Nanobody substitutions at the interface with a MerR-type protein

The target is an HTH merR-type domain-containing protein from Actinomycetes: MPATLEFDTDVKVKRSIRRRSMKIGELAARTGVSPRLIRYYEQQGLLVADRAANGYRAYTEQHVERVDRVAGLVQAGIPTRLVKVLLDAEDAAERKDPTCPREVAAQLAEELVGVQARIDCLTRSRDTIRDFLMATQHEILLRDTPAPPTPLPR

The starting binder is a nanobody, numbered sequentially along its chain: QVQLQESGGGLVQAGGSLRLSCAASGGTSSIELMAWFRQAPGKAREFAAGIEVEDGDTDYEDSVKGRFTISRDNAKNTMYLQMNSLKPEDTAVYYCAAVGPPAGAPDPGYGHETYWGKGTQVTVSS

Backbone model:
Amino acid sequence: MPATLEFDTDVKVKRSIRRRSMKIGELAARTGVSPRLIRYYEQQGLLVADRAANGYRAYTEQHVERVDRVAGLVQAGIPTRLVKVLLDAEDAAERKDPTCPREVAAQLAEELVGVQARIDCLTRSRDTIRDFLMATQHEILLRDTPAPPTPLPR
Amino acid sequence: QVQLQESGGGLVQAGGSLRLSCAASGGTSSIELMAWFRQAPGKAREFAAGIEVEDGDTDYEDSVKGRFTISRDNAKNTMYLQMNSLKPEDTAVYYCAAVGPPAGAPDPGYGHETYWGKGTQVTVSS
């Protein structure tokens, strides 16, 4: 059961700005990311905790979204350094007047080449699997095949 | 694979107490957090309490703070939720949750999973 989207299906229409604070345990349980990993993401600059009046770390719904985004990129195999670059680019793109210094733009262009190379590799891997299944006469196992009209061995 | 079994739910009068248990088995060495969530009828599942396995740090949702106490017996891989001063608003299905990487996952940065129990009903009558 995904932990994030199922909790607050009607949150987007609330006029009140919900600013509930939570501690790391709730954040971890809601995102499926352990406290150890959340602290690691923070150490890597991927996440910045707020500070409560008593000085302890506090997290908000924005942090839930952030941790979900970080975890998704990491699960897709994106190295932590690139995750930070991507998140910084996304944050900058959401500003009213986004700007991008030449040096940052050059770094992003180089990272894009790497992302494209990874896409190409995964595509070739998918094609290799598909070709092997077809060559060994197991094409009925291909996921984009419509539901069969008759039962198949499996 | 991690399996979670809740117990201890039931019917209790307002002001009463219940103690929930969640026994974890199967690949439990990778669990880093255990937690209780609850789902009242017609509402989203919400966090109630959590405990970090390694250092025992606890966290509580505001509405249960001071009334509920989470604890864990490390030797038994069992988490408990002591619920005191129960209110009709506490009526819900209570789910045990555990968070950790899949067995054999590389560290750090590998994806994590939340494992869920089947839930135990708590009903608080006025």
């Amino acid at each position: 059961m995904p932990a994030t989207l199922e909790f607050d299906t009607d949150v987007k229409v609330k006029r009140s700005i919900r600013r509930r604070s939570m501690k790391i345990g709730e954040l971890a349980a809601r995102t499926g990311v352990s406290p150890r990993l959340i602290r690691y993401y923070e150490q890597q600059g991927l996440l910045v905790a707020d500070r409560a009046a008593n000085g302890y770390r506090a997290y908000t719904e924005q942090h839930v979204e952030r941790v979900d985004r970080v975890a998704g990129l990491v699960q897709a195999g994106i190295p932590t350094r690139l995750v930070k670059v991507l998140l910084d680019a996304e944050d900058a793109a959401e500003r009213k007047d986004p700007t991008c210094p030449r040096e940052v733009a050059a770094q992003l262009a180089e990272e894009l080449v790497g992302v494209q190379a990874r896409i190409d590799c995964l595509t070739r891997s998918r094609d290799t699997i598909r070709d092997f299944l077809m060559a060994t006469q197991h094409e009925i196992l291909l996921r984009d095949t419509p539901a069969p009209p008759t039962p198949l061995p499996r | 694979q991690v399996q979670l079994q809740e117990s201890g739910g039931g019917l209790v009068q307002a002001g009463g107490s219940l103690r929930l248990s969640c026994a974890a088995s199967g690949g439990t060495s990778s669990i880093e957090l255990m937690a209780w969530f609850r789902q009242a009828p017609g509402k989203a599942r919400e966090f109630a309490a959590g405990i970090e396995v390694e250092d025992g740090d606890t966290d509580y949702e505001d509405s249960v703070k001071g009334r509920f106490t989470i604890s864990r017996d490390n030797a038994k891989n069992t988490m408990y939720l002591q619920m005191n001063s129960l209110k009709p608003e506490d009526t819900a299905v209570y789910y045990c949750a555990a968070v950790g990487p899949p067995a054999g996952a590389p560290d750090p940065g590998y994806g994590h999973e939340t494992y869920w129990g089947k839930g135990t009903q708590v009903t608080v009558s006025s």

All structures here, and all verdicts on whether a substitution helps, harms or preserves binding, are computed rather than measured.

How is predicted binding affected by changing the binder's Thr114 to Leu? Positively. In CDR3, threonine only grazes the target's Ala29 and Gly32, whereas leucine packs against Gly32. Glycine leaves the backbone exposed, and a longer nonpolar side chain probably covers it better. This design becomes the template, the best so far and the base for further substitutions.

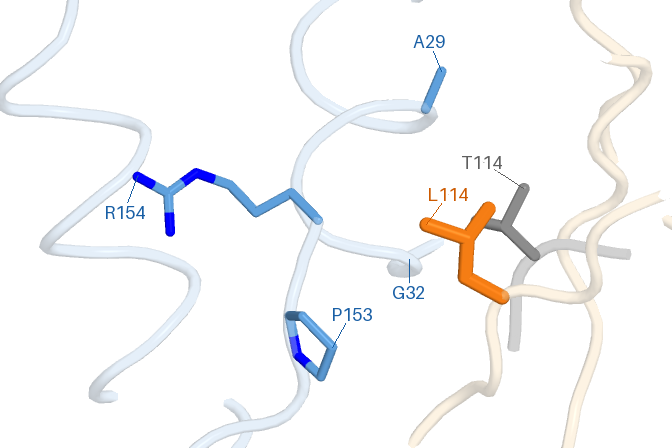
Thr114 to Leu near the target's Ala29 and Gly32, with the old side chain gray, the new one orange and target residues blue. These views use one predicted model apiece and draw its polar contacts as dashes; the description keeps to bonds found in a majority of the models.

With Gly111 to Pro in CDR3, is the binder expected to hold the target as well as before? Yes, about as well. Glycine scarcely reaches the target's Val74, while proline rests on Ala71, Val74 and Gln75, and the backbone of binder Gly109 gains a hydrogen bond to target Tyr41. These additions bring no clear benefit, so the template stays.

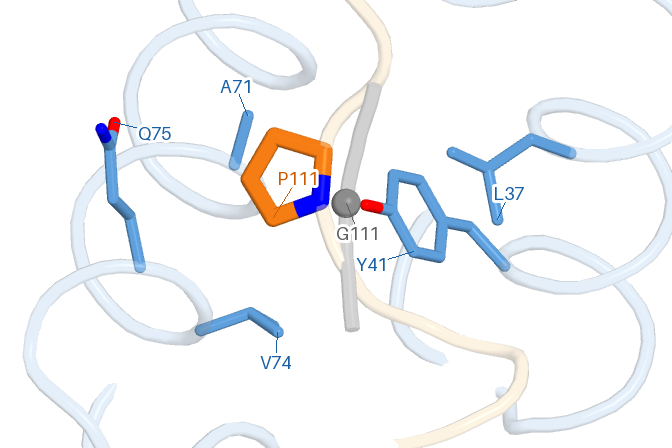
Gly111 to Pro, with the target's Ala71, Val74 and Gln75.

Is the His112 to Glu design predicted to bind worse than the template? Yes, far worse. This CDR3 histidine hydrogen-bonds to the target's Ser34, packs against Ser34 and Leu37, and bonds through its backbone to Gln75. With glutamate, the binder cannot be placed reliably. A negative charge may be costly in this partly nonpolar spot.

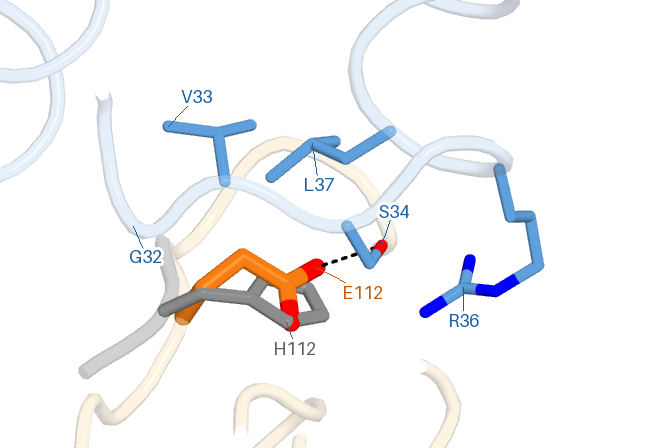
His112 to Glu, beside the target's Ser34 and Leu37.

Does Asp59 to Thr make a better predicted binder than the template? No, a much poorer one. The aspartate, in CDR2, lies against the target's Lys23 and Gly25 and hydrogen-bonds to the backbone of Gly25 and Glu26. The threonine design yields no trustworthy complex. A carboxylate suits the free backbone NH groups at the start of a helix, and neutral threonine is probably a weak replacement.

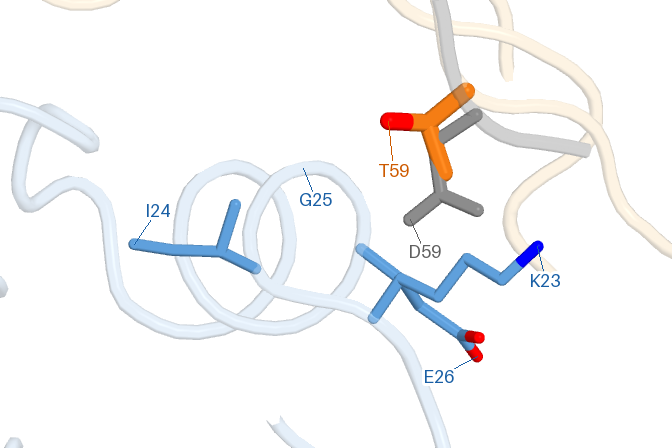
Asp59 to Thr, near the target's Lys23, Gly25 and Glu26.

What does His112 to Lys do to modelled binding? It weakens it. Histidine's contacts with the target's Ser34, Leu37 and Gln75 give way to an uncertain binding arrangement. Since both glutamate and lysine fall short, this CDR3 site seems to dislike long, charged side chains of either sign.

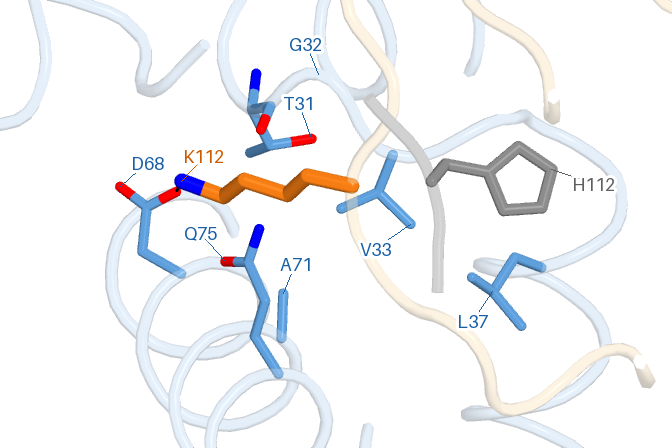
His112 to Lys, with the target's Val33, Leu37 and Gln75.

Is the Leu114 to Phe design expected to keep the template's grip? No, it holds less well. Leucine sits on the target's Gly32, but phenylalanine leaves the binder's position in doubt. Extra bulk does not extend the earlier gain, perhaps because a rigid ring fits the surface less readily.

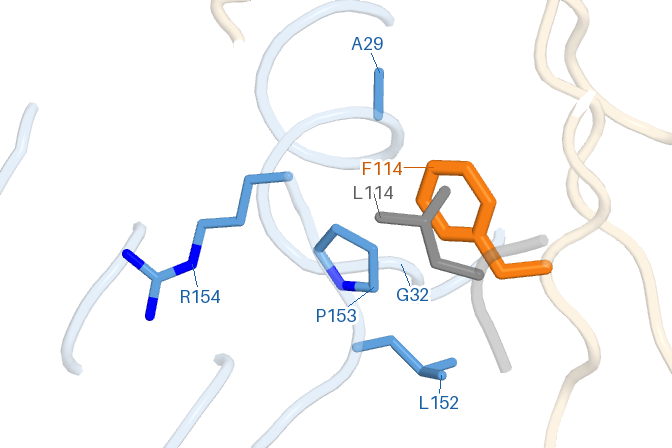
Leu114 to Phe, near the target's Ala29 and Gly32.

Does Tyr110 to Phe leave predicted binding worse than the template's? No, they are comparable. The CDR3 tyrosine just brushes the target's Val74, and phenylalanine just brushes Gln75. Neither ring is well engaged, so the hydroxyl appears dispensable. The template is unchanged.

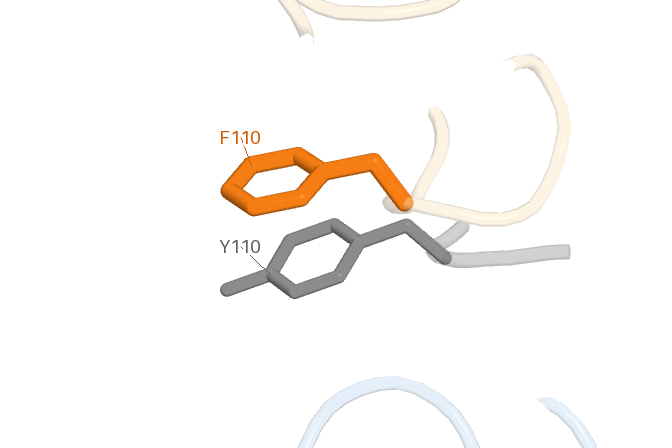
Tyr110 to Phe, with the old binder laid onto the new pose and no target residue close enough to draw.

Is the His112 to Ser design a better binder in the model? Yes, it is. Where histidine contacted the target's Ser34, Leu37 and Gln75, serine hydrogen-bonds to the backbone of Gly32 and Ser34 and packs against Val33. Its small size probably lets the hydroxyl tuck into this target loop.

Other contacts shift too. Binder Glu32 gains a hydrogen bond to the target's Arg36 backbone, binder Leu33 reaches Gly25, and binder Phe47 trades Gly25 for Arg30. Binder Lys65 also no longer sits near the like-charged target Lys23. This design becomes the template.

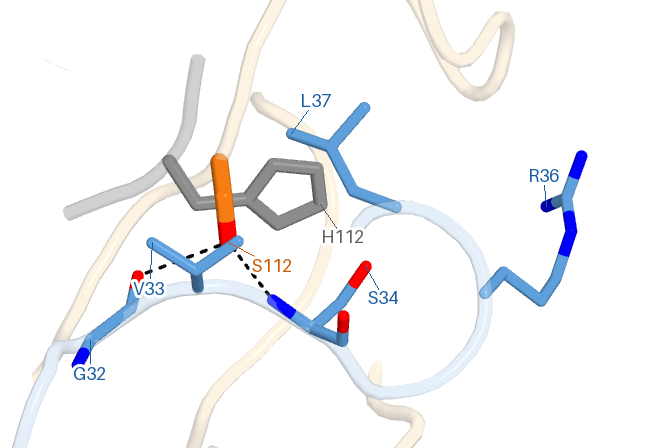
His112 to Ser, beside the target's Gly32, Val33 and Ser34.

How does Pro101 to Leu affect predicted binding? It doesn't, really. The CDR3 proline has no lasting contact with the target, and leucine only skims Ser34, Arg36 and Leu37. Such glancing contact presumably buries too little surface to matter, and the substitution is not kept.

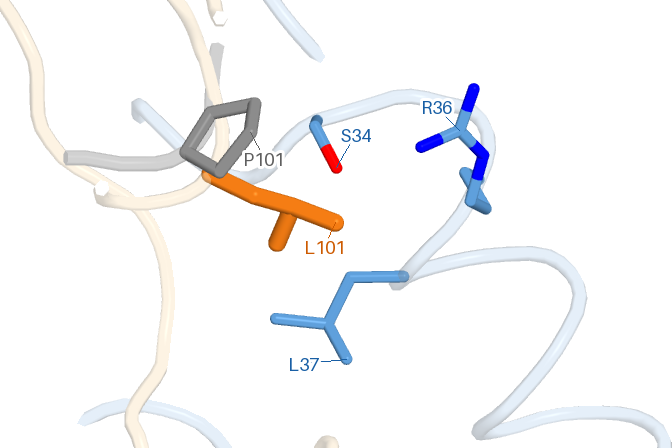
Pro101 to Leu, near the target's Ser34, Arg36 and Leu37.

After Glu32 to His, should the binder hold on as well as before? No, its predicted hold is far weaker. This CDR1 glutamate packs along the target's Ser34, Pro35 and Arg36, hydrogen-bonds to Ser34 and the Arg36 backbone, and forms a salt bridge with Arg36. Histidine gives no dependable pose, probably because it cannot supply the negative charge.

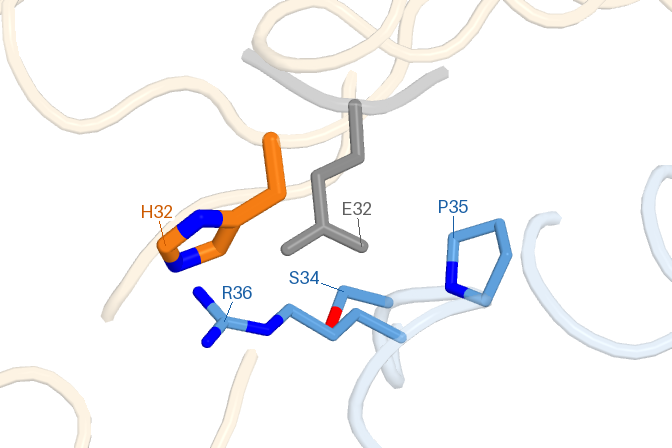
Glu32 to His, with the target's Ser34, Pro35 and Arg36.

Is the Ala35 to Val design computed to bind worse than the template? Yes, worse. In CDR1, alanine makes only faint contact with the target's Ala29, and valine packs against it. However, binder Phe47 loses target Arg30, binder Asp59 loses its hydrogen bond to the Lys23 backbone, and binder Pro108 loses Tyr40. The larger side chain may wedge the surfaces apart.

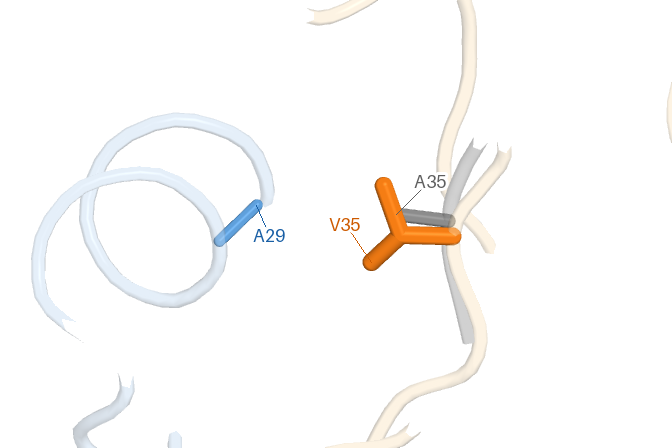
Ala35 to Val, beside the target's Ala29.

Does Glu32 to Lys give a better predicted binder? No, a far poorer one. In place of glutamate's salt bridge and hydrogen bonds, lysine would bring a positive charge toward the target's Arg36, and no convincing complex emerges. Together with histidine, this suggests that the position needs an acid.

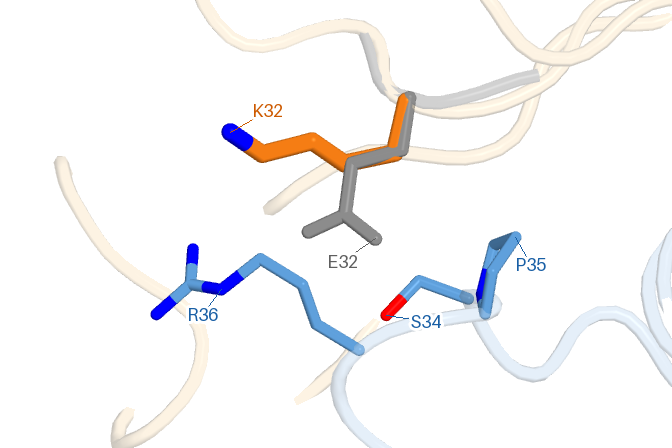
Glu32 to Lys, laid onto the earlier design's pose, with the target's Ser34, Pro35 and Arg36.

How does modelled binding respond to Leu33 to Trp? Very negatively. The CDR1 leucine nestles among the target's Gly25, Ala28, Ala29 and Pro35. With tryptophan, the model cannot settle on a placement. These small residues form a shallow nonpolar patch that probably has no room for an indole ring.

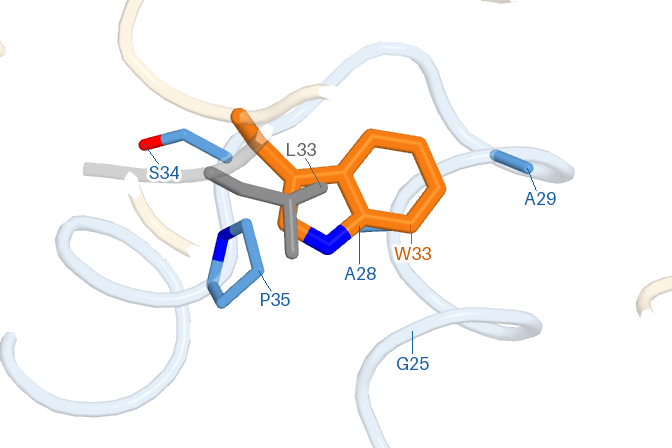
Leu33 to Trp, among the target's Gly25, Ala28, Ala29 and Pro35.

Is the Gly100 to Ser design predicted to hold on as well as the template? Yes, about equally. The CDR3 glycine hardly meets the target's Ser34, and serine makes no consistent contact. Binder Glu32 and Asp59 lose hydrogen bonds to the backbone of target Arg36 and Lys23, respectively, and binder Phe47 leaves Arg30. The contacts do not explain why this costs so little. The template stays.

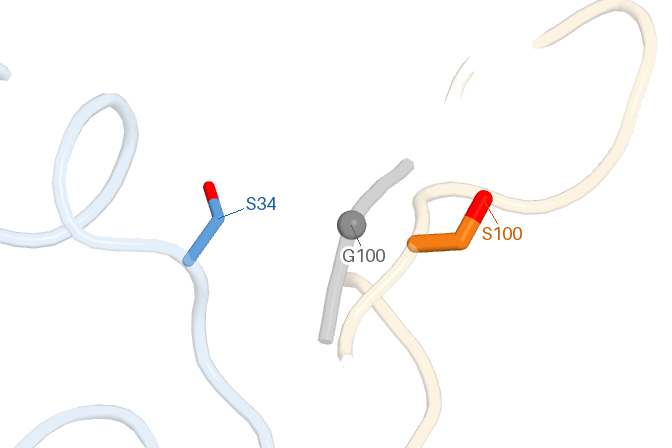
Gly100 to Ser, near the target's Ser34.

Is Ser112 to Met worse for predicted binding? Yes, much worse. Serine bonds to the backbone of the target's Gly32 and Ser34 and touches Val33, while the methionine design has no reliable pose. Methionine is longer and lacks a hydroxyl, so even an uncharged side chain can apparently be a poor fit here.

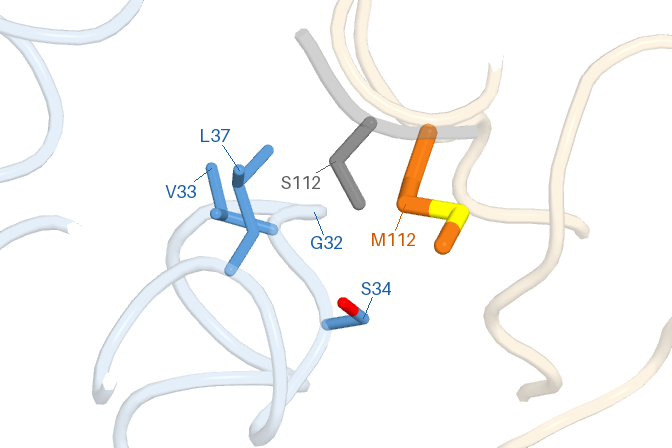
Ser112 to Met, with the target's Gly32, Val33 and Ser34.

Do Val99 to Asp and Ser112 to Ala together make a better predicted binder? No, a much poorer one. In CDR3, valine packs along the target's Gly32, Val33 and Ser34, and serine hydrogen-bonds to the same loop. The new design cannot be positioned with confidence. Aspartate may bury a charge and alanine removes the hydroxyl, but their effects cannot be separated.

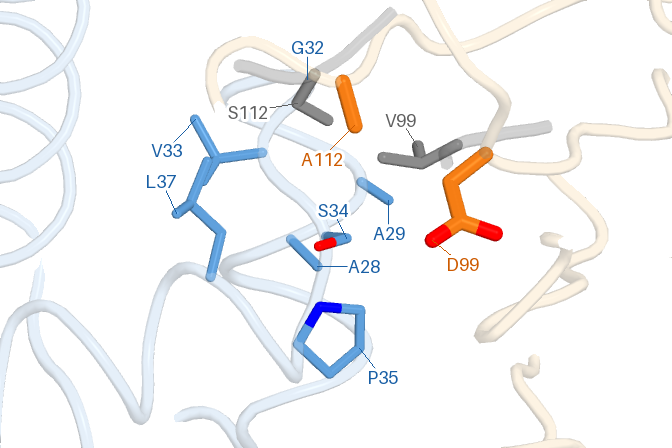
Val99 to Asp and Ser112 to Ala, near the target's Gly32, Val33 and Ser34.

How is computed binding affected by combining Leu33 to Val with Tyr110 to Leu? It improves. At binder position 33, valine keeps the target's Gly25 and Pro35 but gives up Ala28 and Ala29. At position 110, where tyrosine had no stable contact, leucine packs against target Leu37, Tyr40 and Val74. Binder Glu32 loses its hydrogen bond to target Ser34, and binder Pro108 leaves Tyr40. The new hydrophobic packing could outweigh these losses, though neither substitution is tested alone. Both enter the template.

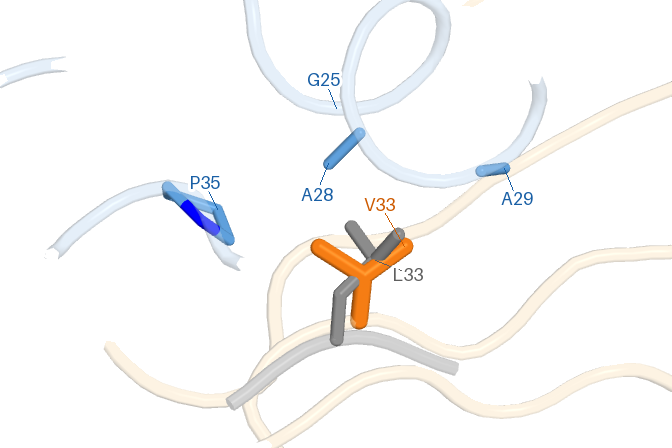
Leu33 to Val, with the target's Gly25, Ala28, Ala29 and Pro35.

With Ser112 to His, is the binder expected to hold on as well as before? No, far less well. Of serine's bonds to the target's Gly32 and Ser34 backbone, histidine keeps only that to Gly32, and it packs against Gly32, Val33 and Ala71. Meanwhile binder Leu110 loses target Leu37 and Val74. The ring, tolerated in the starting binder, may keep this part of CDR3 from seating closely.

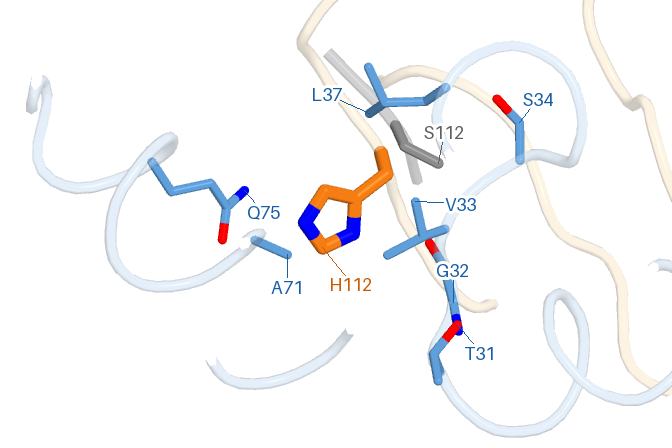
Ser112 to His, with the target's Gly32, Val33, Ser34 and Ala71.

The best design overall carries Leu33 to Val, Tyr110 to Leu, His112 to Ser and Thr114 to Leu. It is predicted to bind far better than the starting nanobody, with moderate confidence in its interface.

Its sequence is: QVQLQESGGGLVQAGGSLRLSCAASGGTSSIEVMAWFRQAPGKAREFAAGIEVEDGDTDYEDSVKGRFTISRDNAKNTMYLQMNSLKPEDTAVYYCAAVGPPAGAPDPGLGSELYWGKGTQVTVSS

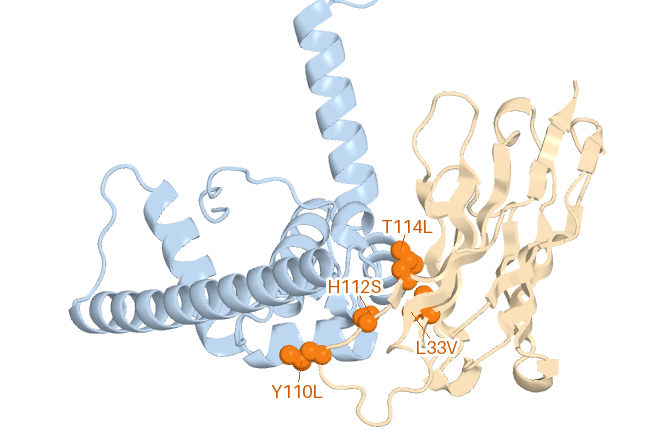
The final complex, with the target pale blue, the binder pale orange and side chains that differ from the start as orange spheres.

Against this target, the predictions favor compact side chains around the loop from Gly32 to Ser34: a binder serine at 112 to hydrogen-bond to its backbone, with Val99 and Leu114 packing alongside. They also favor a modest aliphatic residue at binder position 33 against the target's Gly25 and Pro35, paired with leucine at 110 against Leu37, Tyr40 and Val74. Framework Phe37 and Phe47, never varied, cover the target's Ala29 and Arg30.

The modelled interface also relies on acids. Binder Glu32 pairs with the target's Arg36, and Asp59 bonds to backbone around Lys23, despite lying near the like-charged Glu26. Binder Glu52 and Asp57, also untested, form salt bridges with target Arg39 and Lys23, respectively.

The predictions argue against removing the acids at binder positions 32 and 59, placing long or bulky side chains at 112, enlarging Ala35, or introducing tryptophan at 33 or phenylalanine at 114. Added contact counts for little on its own, and appears to help only when the rest of the interface stays well seated.